Substitutions at the interface of an antibody Fv with a protein adenylyltransferase

The starting design was an antibody Fv modelled against a helix and the neighbouring loop and strand of a protein adenylyltransferase from Methanobacteriaceae. All structures and binding effects described here were computed, not measured.

Target sequence: MQVLDLIKEHEQEIKDKYSVTKIGVFGSYARGEEKESSDVDVLVEFDEATYHNFIELIFFLEKLLDKKVDLVTTTGLSPYMKPTVEKEVLWCE

Starting design: VH: QVQLVESGGGVVRPGRSLRLSCAASGFTISDYEMNWVRQAPGKGLEWVAYISAGGGNKYYRDSVKGRFTISRDDSKNTLYLQMNSLRTEDTAVYYCARYPDFDIDDEPNPDDVHVWGLGTTVTVSS VL: DIVMTQSPLSLSVTPGEPASISCRSSQSLVRAQAINALDWYLQKPGHSPQLLIYLASNRASGVPDRFSGSGSGTEYTLKISRVEAEDVGVYYCMQLYSTTRTFGQGTKLEIK

The predicted pose of the binder on its target:
């Protein structure tokens, strides 16, 4: 998919700048059910999950993808969402 | 042990330049997001500029964009604010501040504190 | 820029009584994971500001538990359950939602 390919092309930059260890796509974009207006749901694991790394990564991804991004950490997944997200996430690596 | 010390303030005429310095000790400045915040005499706090940790991103309040430049010298562990084309409304005490490295998912670390310097005064007058 | 509006701008409190300070933003400060991008600071007379509450509801290190923060979206509140003499000063909210940061006007707290 185009969104995941764009993220993958910048994966090393994302890891280096924002302390990311894993990054992937879930939700409608991972299921192939996205609409043009759909937000991109991104799942991330940080080495240092600071608000700075979180917010700067959102800004970077929104510029890269030209779409709104909902960024969620692996440790911040609600128990309600966790089983669904873990089944569908497409990791860059 | 963690300390920020500002310097470089002074009295200048409108249109002139000043460079403020903020020397950091007890931590590595490039690991943290750093801010300049100012306070005009008798007024409230006003954010001026911010430089991101590690990423090199810089952001400015609209009223100083194009005139002020935030930067750092990692070899000297020092933050700078280059202030060009100064105006009377830039008159203030300027603080540098280290934003804490808060984890968004975990309990607060007792050592993660917001560190502010004591400030350096800039007066712009004719 | 996101405008932050505090009320009241001045507050006079009898020692031992509660105090409440409101902060309203011109747009929502909510990020994913219900993160509210709003901090509270206290500037005591003659001192640099100090962080009290980060991300709406988390007490910073060393801040007494009589301070609490709450709110979401565009409405945020700082509460002091029992005001003490060392609590005097000016309280500021600040948004960190956007690439620019903005403070509220400040709320001066005095002892009656």
């Amino acid at each position: 998919m185009q969104v995941l390919d764009l993220i993958k092309e910048h994966e090393q930059e994302i890891k280096d700048k924002y302390s990311v260890t894993k990054i992937g796509v879930f939700g409608s974009y991972a299921r192939g059910e996205e609409k043009e207006s759909s937000d991109v749901d991104v799942l991330v694991e940080f080495d240092e999950a600071t608000y700075h790394n979180f917010i700067e990564l959102i800004f970077f991804l929104e510029k890269l993808l030209d779409k709104k991004v909902d960024l969620v950490t692996t440790t911040g997944l609600s128990p309600y969402m966790k089983p669904t997200v873990e089944k569908e996430v497409l990791w860059c690596e | 042990q963690v300390q920020l010390v500002e310097s470089g303030g002074g009295v200048v005429r409108p249109g002139r330049s000043l460079r403020l310095s903020c020397a950091a000790s007890g931590f590595t400045i490039s690991d943290y997001e750093m801010n300049w915040v100012r306070q005009a005499p008798g007024k409230g706090l006003e954010w001026v500029a911010y430089i991101s940790a590690g990423g090199g991103n810089k952001y400015y309040r609209d009223s100083v964009k194009g005139r002020f430049t935030i930067s750092r010298d990692d070899s000297k562990n020092t933050l700078y604010l280059q202030m060009n084309s100064l105006r009377t409304e830039d008159t203030a005490v300027y603080y540098c501040a280290r934003y804490p490295d808060f984890d968004i998912d975990d309990e607060p670390n007792p050592d993660d504190v917001h560190v502010w310097g004591l400030g350096t005064t800039v007066t712009v007058s004719s | 820029d996101i405008v932050m509006t505090q009320s009241p701008l001045s507050l006079s409190v009898t020692p031992g009584e509660p105090a409440s300070i409101s902060c309203r933003s011109s747009q929502s400060l909510v990020r994913a994971q219900a993160i509210n991008a709003l901090d509270w600071y206290l500037q005591k007379p003659g001192h640099s500001p100090q962080l009290l509450i980060y991300l709406a509801s988390n007490r910073a290190s060393g801040v007494p538990d009589r301070f609490s923060g709450s709110g979401s979206g565009t409405e945020y509140t700082l509460k002091i359950s029992r005001v003490e003499a060392e609590d005097v000063g000016v309280y500021y909210c600040m948004q960190l939602y956007s690439t620019t940061r903005t403070f509220g006007q400040g709320t001066k707290l005095e002892i009656k």

Numbering is sequential along each chain. Antibody residues are marked heavy or light, and unmarked residues belong to the target.

The heavy CDR3 lay against the loop leading into the helix, with heavy F102 and heavy I104 forming backbone-to-backbone hydrogen bonds to Y51 and A49, respectively. Heavy Y50, heavy N57 and heavy Y59 hydrogen-bonded to E56. The light chain covered the helix's hydrophobic surface: light I35 met Y51 and F54, light R31 lay across F54, I55 and I58, and light T99 touched F59. Further along the target, light Q33 hydrogen-bonded to T73, and heavy D105 to T75.

Step 1 introduced light L96R/T99S, and the variant was predicted to bind more tightly than the starting design. Light R96 kept the leucine's packing and backbone hydrogen bond with Y51, and light S99 still rested against F59. The gain appeared elsewhere, as heavy D101 now touched H52 and hydrogen-bonded to its backbone. This suggested an indirect settling of the interface that could not be assigned to either substitution alone. Both were carried forward.

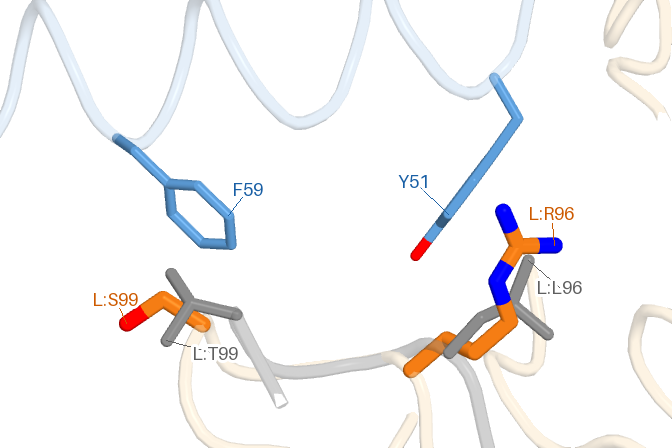
Light L96R/T99S beside target Y51 and F59, with old side chains in gray, new ones in orange and target residues in blue. Dashes in these pictures mark polar contacts in a single prediction; the description keeps to bonds found in a majority of the models.

In step 2, heavy A53Y/F102Y with light S98D lowered the predicted potency relative to the best design so far. Heavy Y53 still touched H52 and added a hydrogen bond to N53, but lacked the backbone hydrogen bond that the alanine had made to H52. Heavy Y102 kept the backbone pairing with Y51, and light D98, like the serine, only grazed F59. A small residue at heavy position 53 may let the backbone approach more closely. The variant was set aside.

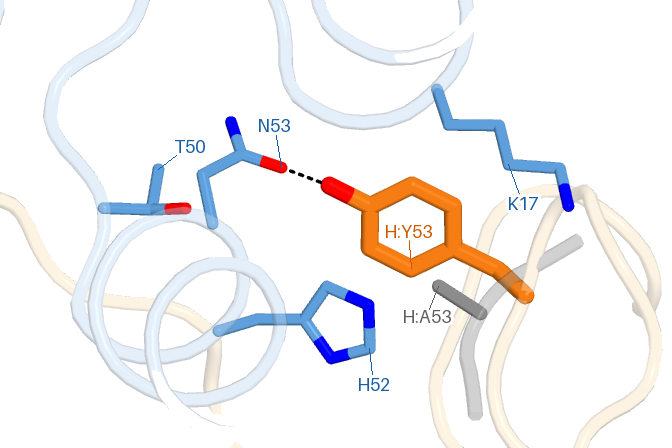
Heavy A53Y with target K17, T50, H52 and N53.

Step 3 tested light R31L/A37M/S98W; modelled binding was greatly diminished. Light M37 pressed against Y51, and light W98 spread over I55, I58, F59 and E62, where their smaller predecessors had made little contact. However, the Fv shifted. Light L31 met Y51 and F54 without the arginine's reach to I55 and I58, and the hydrogen bonds from heavy Y50 to E56 and heavy A53 to H52 disappeared. The added bulk may have displaced the heavy chain's polar contacts, and none of it was kept.

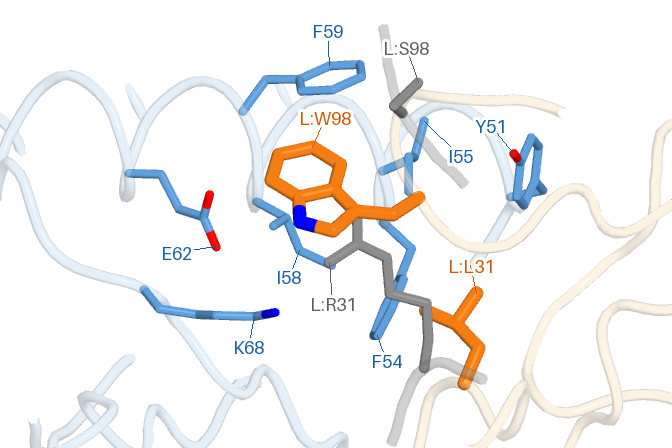
Light R31L/S98W with target residues including Y51, F54, I55, I58, F59 and E62.

Step 4 examined heavy D101N/I104V, for which the computed affinity fell below that of the best design so far. Heavy N101 retained the hydrogen bonds to T50 and the H52 backbone. Heavy V104 retained the backbone pairing with A49 and the packing against A49, Y51 and F54. The pair removed a charge and a methylene group, but the contacts did not explain the decline. It was not adopted.

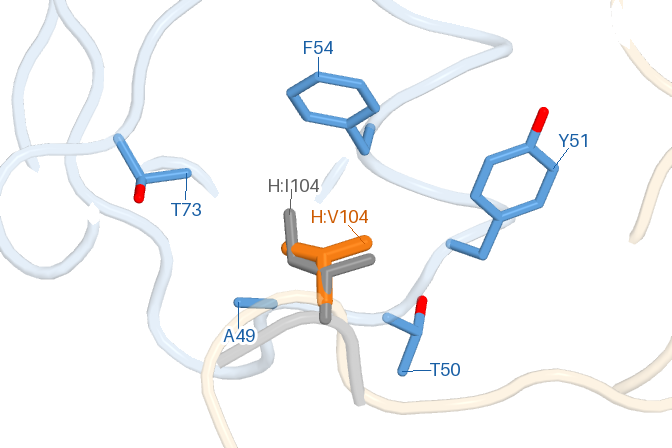
Heavy I104V with target A49, T50, Y51, F54 and T73.

Step 5, heavy A53Y with light R31Y/Y97F, gave a weaker predicted hit. Heavy Y53 again gave up the backbone hydrogen bond to H52, this time bonding to the K17 backbone. Light Y31 covered the same F54, I55 and I58 as the arginine, and light F97 remained peripheral. Heavy Y59 also lost its hydrogen bond to E56, and heavy D101 its packing against T50. The visible losses thus lay mainly in the heavy chain, and the step 1 design remained in place.

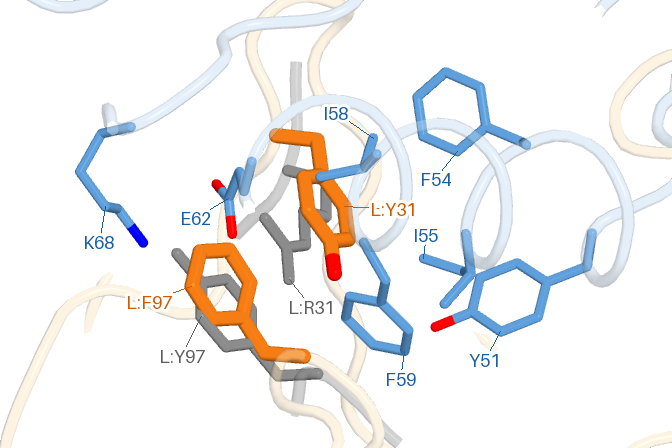
Light R31Y/Y97F with target residues including Y51, F54, I55, I58 and F59.

Step 6 combined heavy A53R/I104D with light R31Y and was predicted to give a far poorer binder. Heavy R53 scarcely reached H52, and heavy D104 lost both the A49 backbone pairing and the isoleucine's hydrophobic contacts. A carboxylate is probably ill suited to the nonpolar surface formed by A49, Y51 and F54. The Fv moved, leaving light Y31 on Y51 and F54 and separating heavy D101 from T50. These substitutions were dropped.

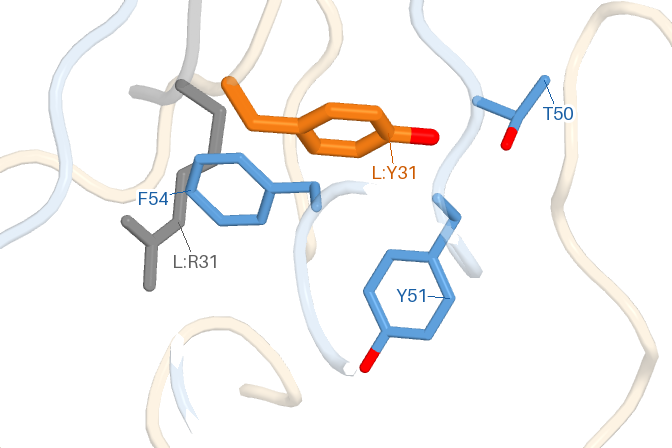
Light R31Y near target T50, Y51 and F54, with the earlier binder laid onto the variant's pose.

The step 7 variant, heavy Y50K/F102H with light S98M, was expected to bind much more weakly than the best design so far and was discarded. It could not be placed reliably on the target, so its contacts were unknown. Previously, heavy Y50 had hydrogen-bonded to E56, heavy F102 had paired with the Y51 backbone, and light S98 had only brushed F59. Lysine might seem a natural partner for E56, but it lacks the rigid ring that positions a tyrosine's hydroxyl.

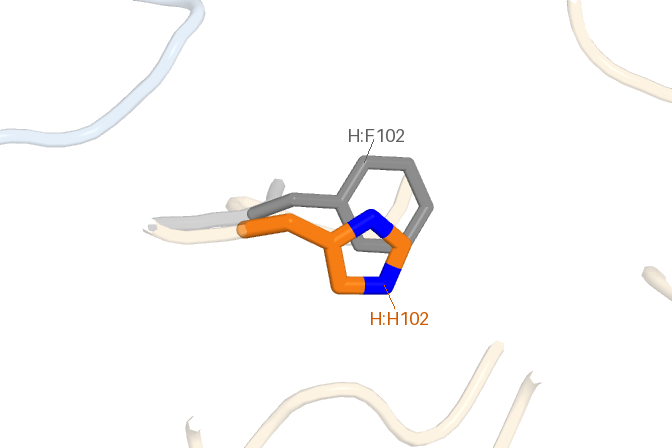
Close-up of heavy F102H.

In step 8, heavy Y50K with light Q33T/S99L rendered the Fv far less potent in the prediction, again without a dependable binding orientation. Light Q33 had hydrogen-bonded to both the side chain and backbone of T73, a span that the shorter threonine may not manage, and light S99 had rested on F59. The recurrence of heavy Y50K cast suspicion on it, although it was never tested alone. Nothing was retained.

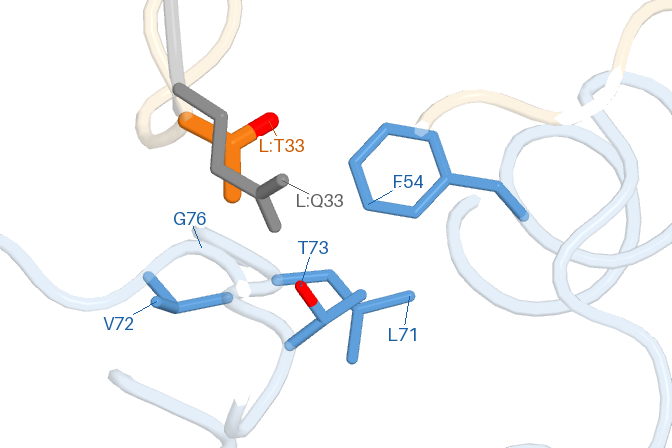
Light Q33T with target F54, L71, V72, T73 and G76.

Step 9 tested heavy N57D/D101P with light I35L; predicted binding was diminished. Heavy D57 placed a negative charge near E56 where a neutral amide had been, a likely source of repulsion, and heavy Y59 lost its hydrogen bond to that glutamate. Heavy P101 showed backbone hydrogen bonding with Y51 and H52 but gave up the aspartate's bond to T50. Light L35 touched Y51 and F54 as the isoleucine had. The best design so far was unchanged.

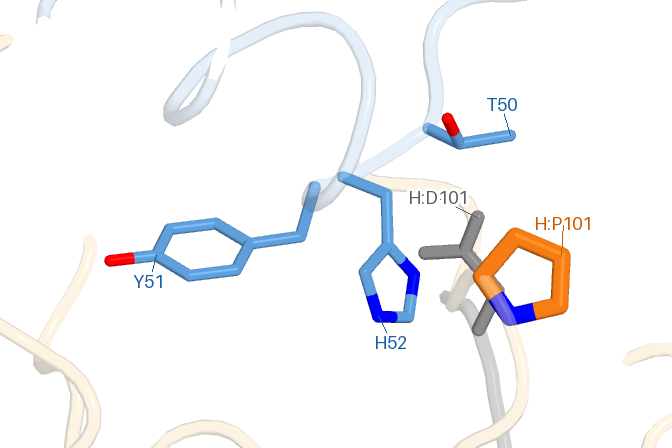
Heavy D101P with target T50, Y51 and H52.

Step 10 examined heavy G55V/I104V with light A37F, and the computed affinity rose. Heavy V55 reached K17 from a position that had made no lasting contact. Light F37 lay against Y51, F54 and I55, whereas the alanine had hardly met Y51. Light R31 also gained a salt bridge to E62, though heavy A53 and heavy D101 lost hydrogen bonds. Heavy V104 merely preserved the isoleucine's contacts, as in step 4, so the new packing at the other two positions was the likelier benefit. All three substitutions were carried forward.

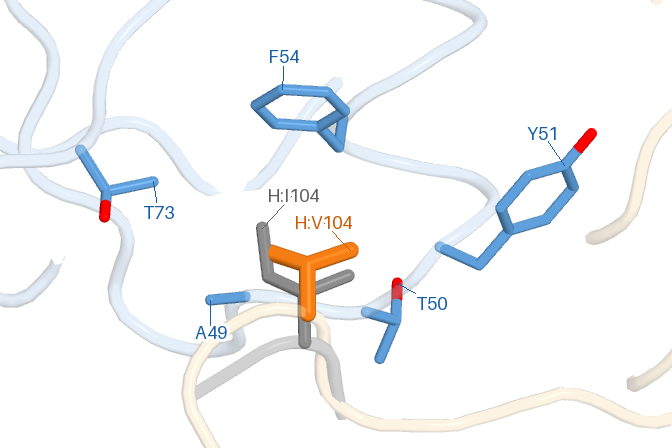
Heavy I104V beside target A49, T50, Y51, F54 and T73.

Step 11, heavy D105N/P110L with light R31Y, gave a stronger predicted hit than the step 10 design and replaced it. Light Y31 exchanged the E62 salt bridge for contact with F54 while staying on I55 and I58, a surface suited to an aromatic ring. Heavy N105 kept the hydrogen bond to T73 and packed against T75 instead of bonding to it. Heavy position 110 made no stable contact before or after. Heavy A53 and heavy D101 regained their bonds to H52, and the light A32 backbone bonded to D70, although light F37 left I55. Light R31Y had also appeared in two poorer variants, so the credit could not be given to it alone.

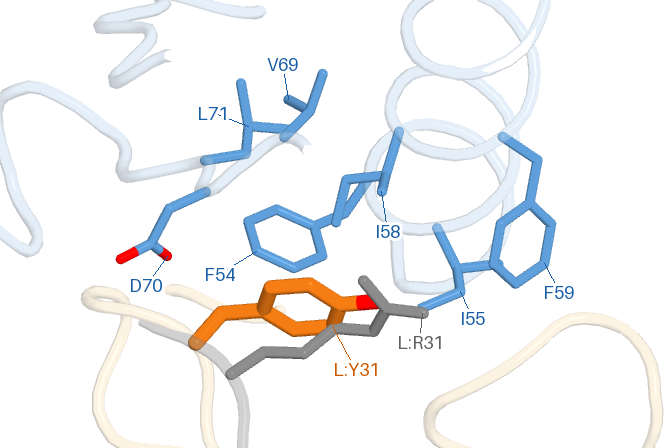
Light R31Y with target residues including F54, I55, I58, F59 and D70.

Step 12 combined heavy N105D with light Q33S/R101Y and was predicted to give a far poorer binder, with no trustworthy placement on the target. It altered both residues that hydrogen-bonded to T73, along with light R101, which had bonded to Y51. Because earlier designs had accommodated heavy D105, the light-chain substitutions were the more plausible cause of the uncertain placement. The variant was rejected.

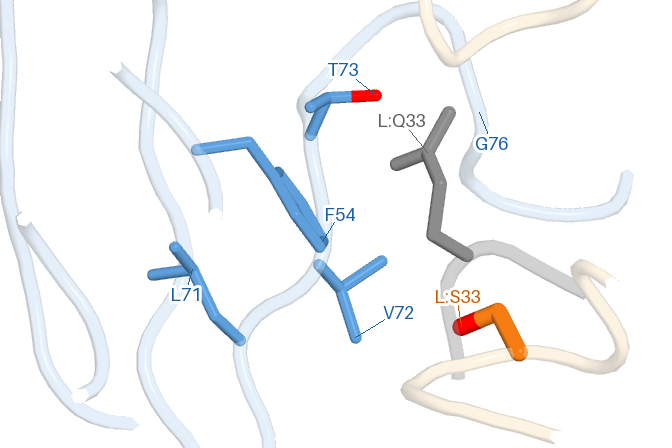
Light Q33S with target F54, L71, V72, T73 and G76.

The step 13 variant, heavy V55I/N57P/F102I, was expected to bind much more weakly and was not kept. Heavy I55 did not hold the valine's contact with K17. Heavy P57, lacking a polar side chain, lost the asparagine's hydrogen bonds to Y18 and E56. Heavy I102 preserved the backbone pairing with Y51 but not the ring's packing against it. A new hydrogen bond from heavy S52 to E56 apparently did not compensate.

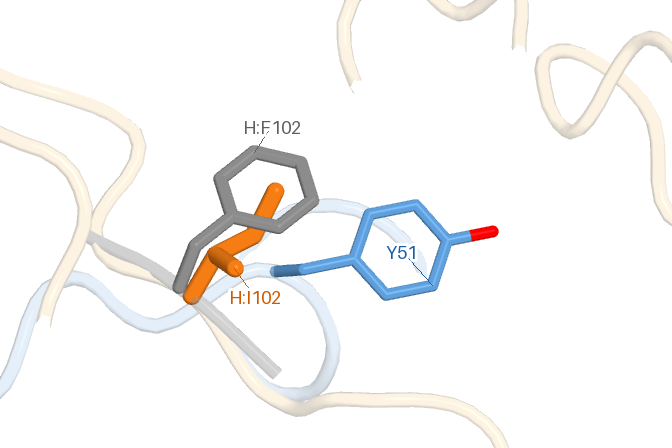
Heavy F102I beside target Y51.

In step 14, heavy N105D/D106T with light A32S sharply reduced the predicted potency. Heavy D105 still bonded to T73, and heavy position 106 remained without a stable contact. Light S32 kept the backbone bond to D70, but traded the alanine's packing against V72 for contact with F54 and a backbone pairing with L71. Its neighbour, light Q33, lost its hydrogen bonds to T73, suggesting a costly rearrangement of the light CDR1. The step 11 design was retained.

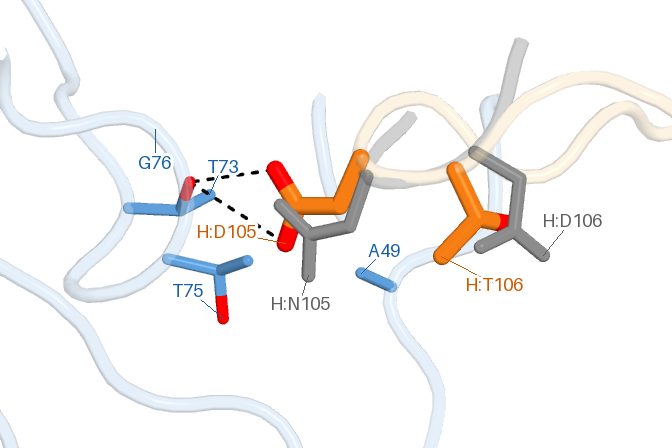
Heavy N105D/D106T with target A49, T73, T75 and G76.

Step 15 tested heavy D103L with light A32Y; modelled binding was greatly diminished. Heavy L103 touched E48 and T50 in place of A49, while light Y32 kept the D70 and V72 contacts and extended to M81. Heavy A53 lost its backbone bond to H52, and heavy N105 its packing against T75. These modest changes did not readily account for so large a decline. Neither substitution was kept.

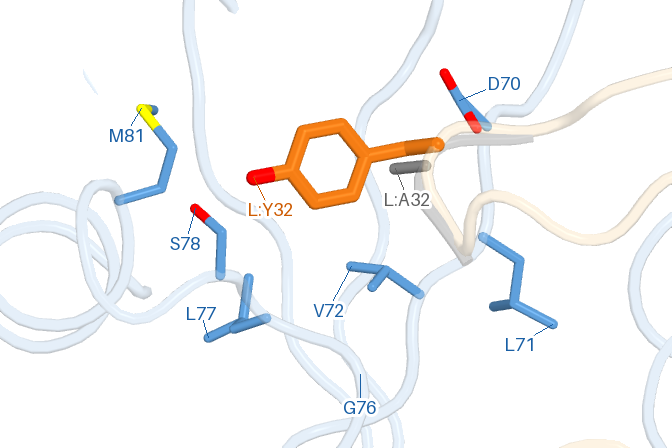
Light A32Y with target residues including D70, L71, V72 and M81.

Step 16 combined heavy Y99F/F102H with light R101V and was predicted to give a far poorer binder than the best design so far. No reliable complex emerged, and the variant was discarded. All three original residues had engaged Y51: heavy Y99 by packing, heavy F102 by packing and backbone pairing, and light R101 by a hydrogen bond that a valine side chain cannot make. Changing them together probably disrupted the site around this tyrosine.

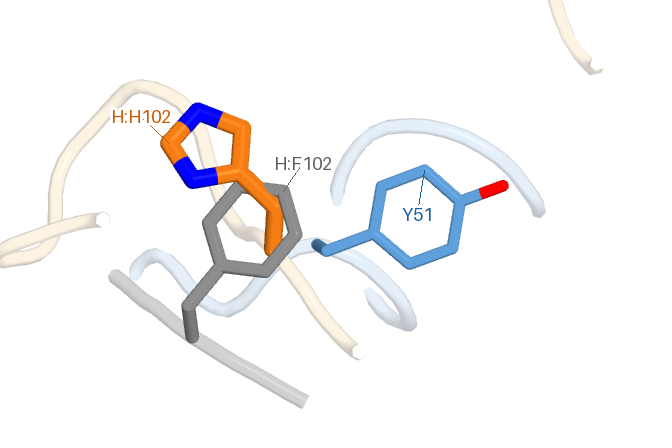
Heavy F102H near target Y51, with the variant laid onto the earlier design's pose.

The best design overall was that of step 11, carrying heavy G55V/I104V/D105N/P110L and light R31Y/A37F/L96R/T99S. It was predicted to bind far better than the starting design, and its interface was modelled with confidence.

Final design: VH: QVQLVESGGGVVRPGRSLRLSCAASGFTISDYEMNWVRQAPGKGLEWVAYISAGVGNKYYRDSVKGRFTISRDDSKNTLYLQMNSLRTEDTAVYYCARYPDFDVNDEPNLDDVHVWGLGTTVTVSS VL: DIVMTQSPLSLSVTPGEPASISCRSSQSLVYAQAINFLDWYLQKPGHSPQLLIYLASNRASGVPDRFSGSGSGTEYTLKISRVEAEDVGVYYCMQRYSSTRTFGQGTKLEIK

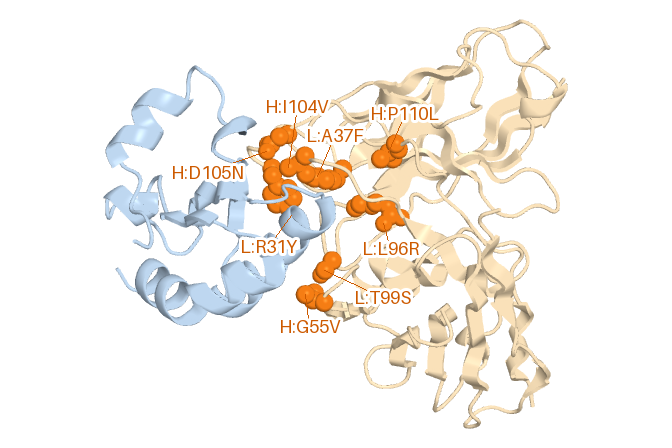
The whole final complex, with the target in pale blue, the binder in pale orange and side chains that differ from the start as orange spheres.

Taken together, the predictions favored a binder that surrounds Y51 and covers the adjoining F54, I55 and I58 with aromatic or other nonpolar groups. Heavy Y99, heavy F102, light Y31 and light F37 supplied the rings, and light R101 supplied a hydrogen bond to Y51. Valine or isoleucine suited heavy position 104, where the CDR3 backbone paired with the target loop, and heavy V55 extended the packing to K17. At the polar edges, the favored residues were neutral hydrogen-bonding partners: heavy Y50, heavy N57 and heavy Y59 for E56, and light Q33 and heavy N105 for T73. Alanine was favored at heavy position 53 and light position 32, where the backbone itself bonded to the target.

Because substitutions were always tested in groups, what to avoid remains an inference. The predictions disfavored variants with bulk at heavy position 53 or light position 98, negative charge beside E56 or at heavy position 104, a shorter side chain in place of light Q33, or replacements for heavy Y50, heavy F102 or light R101.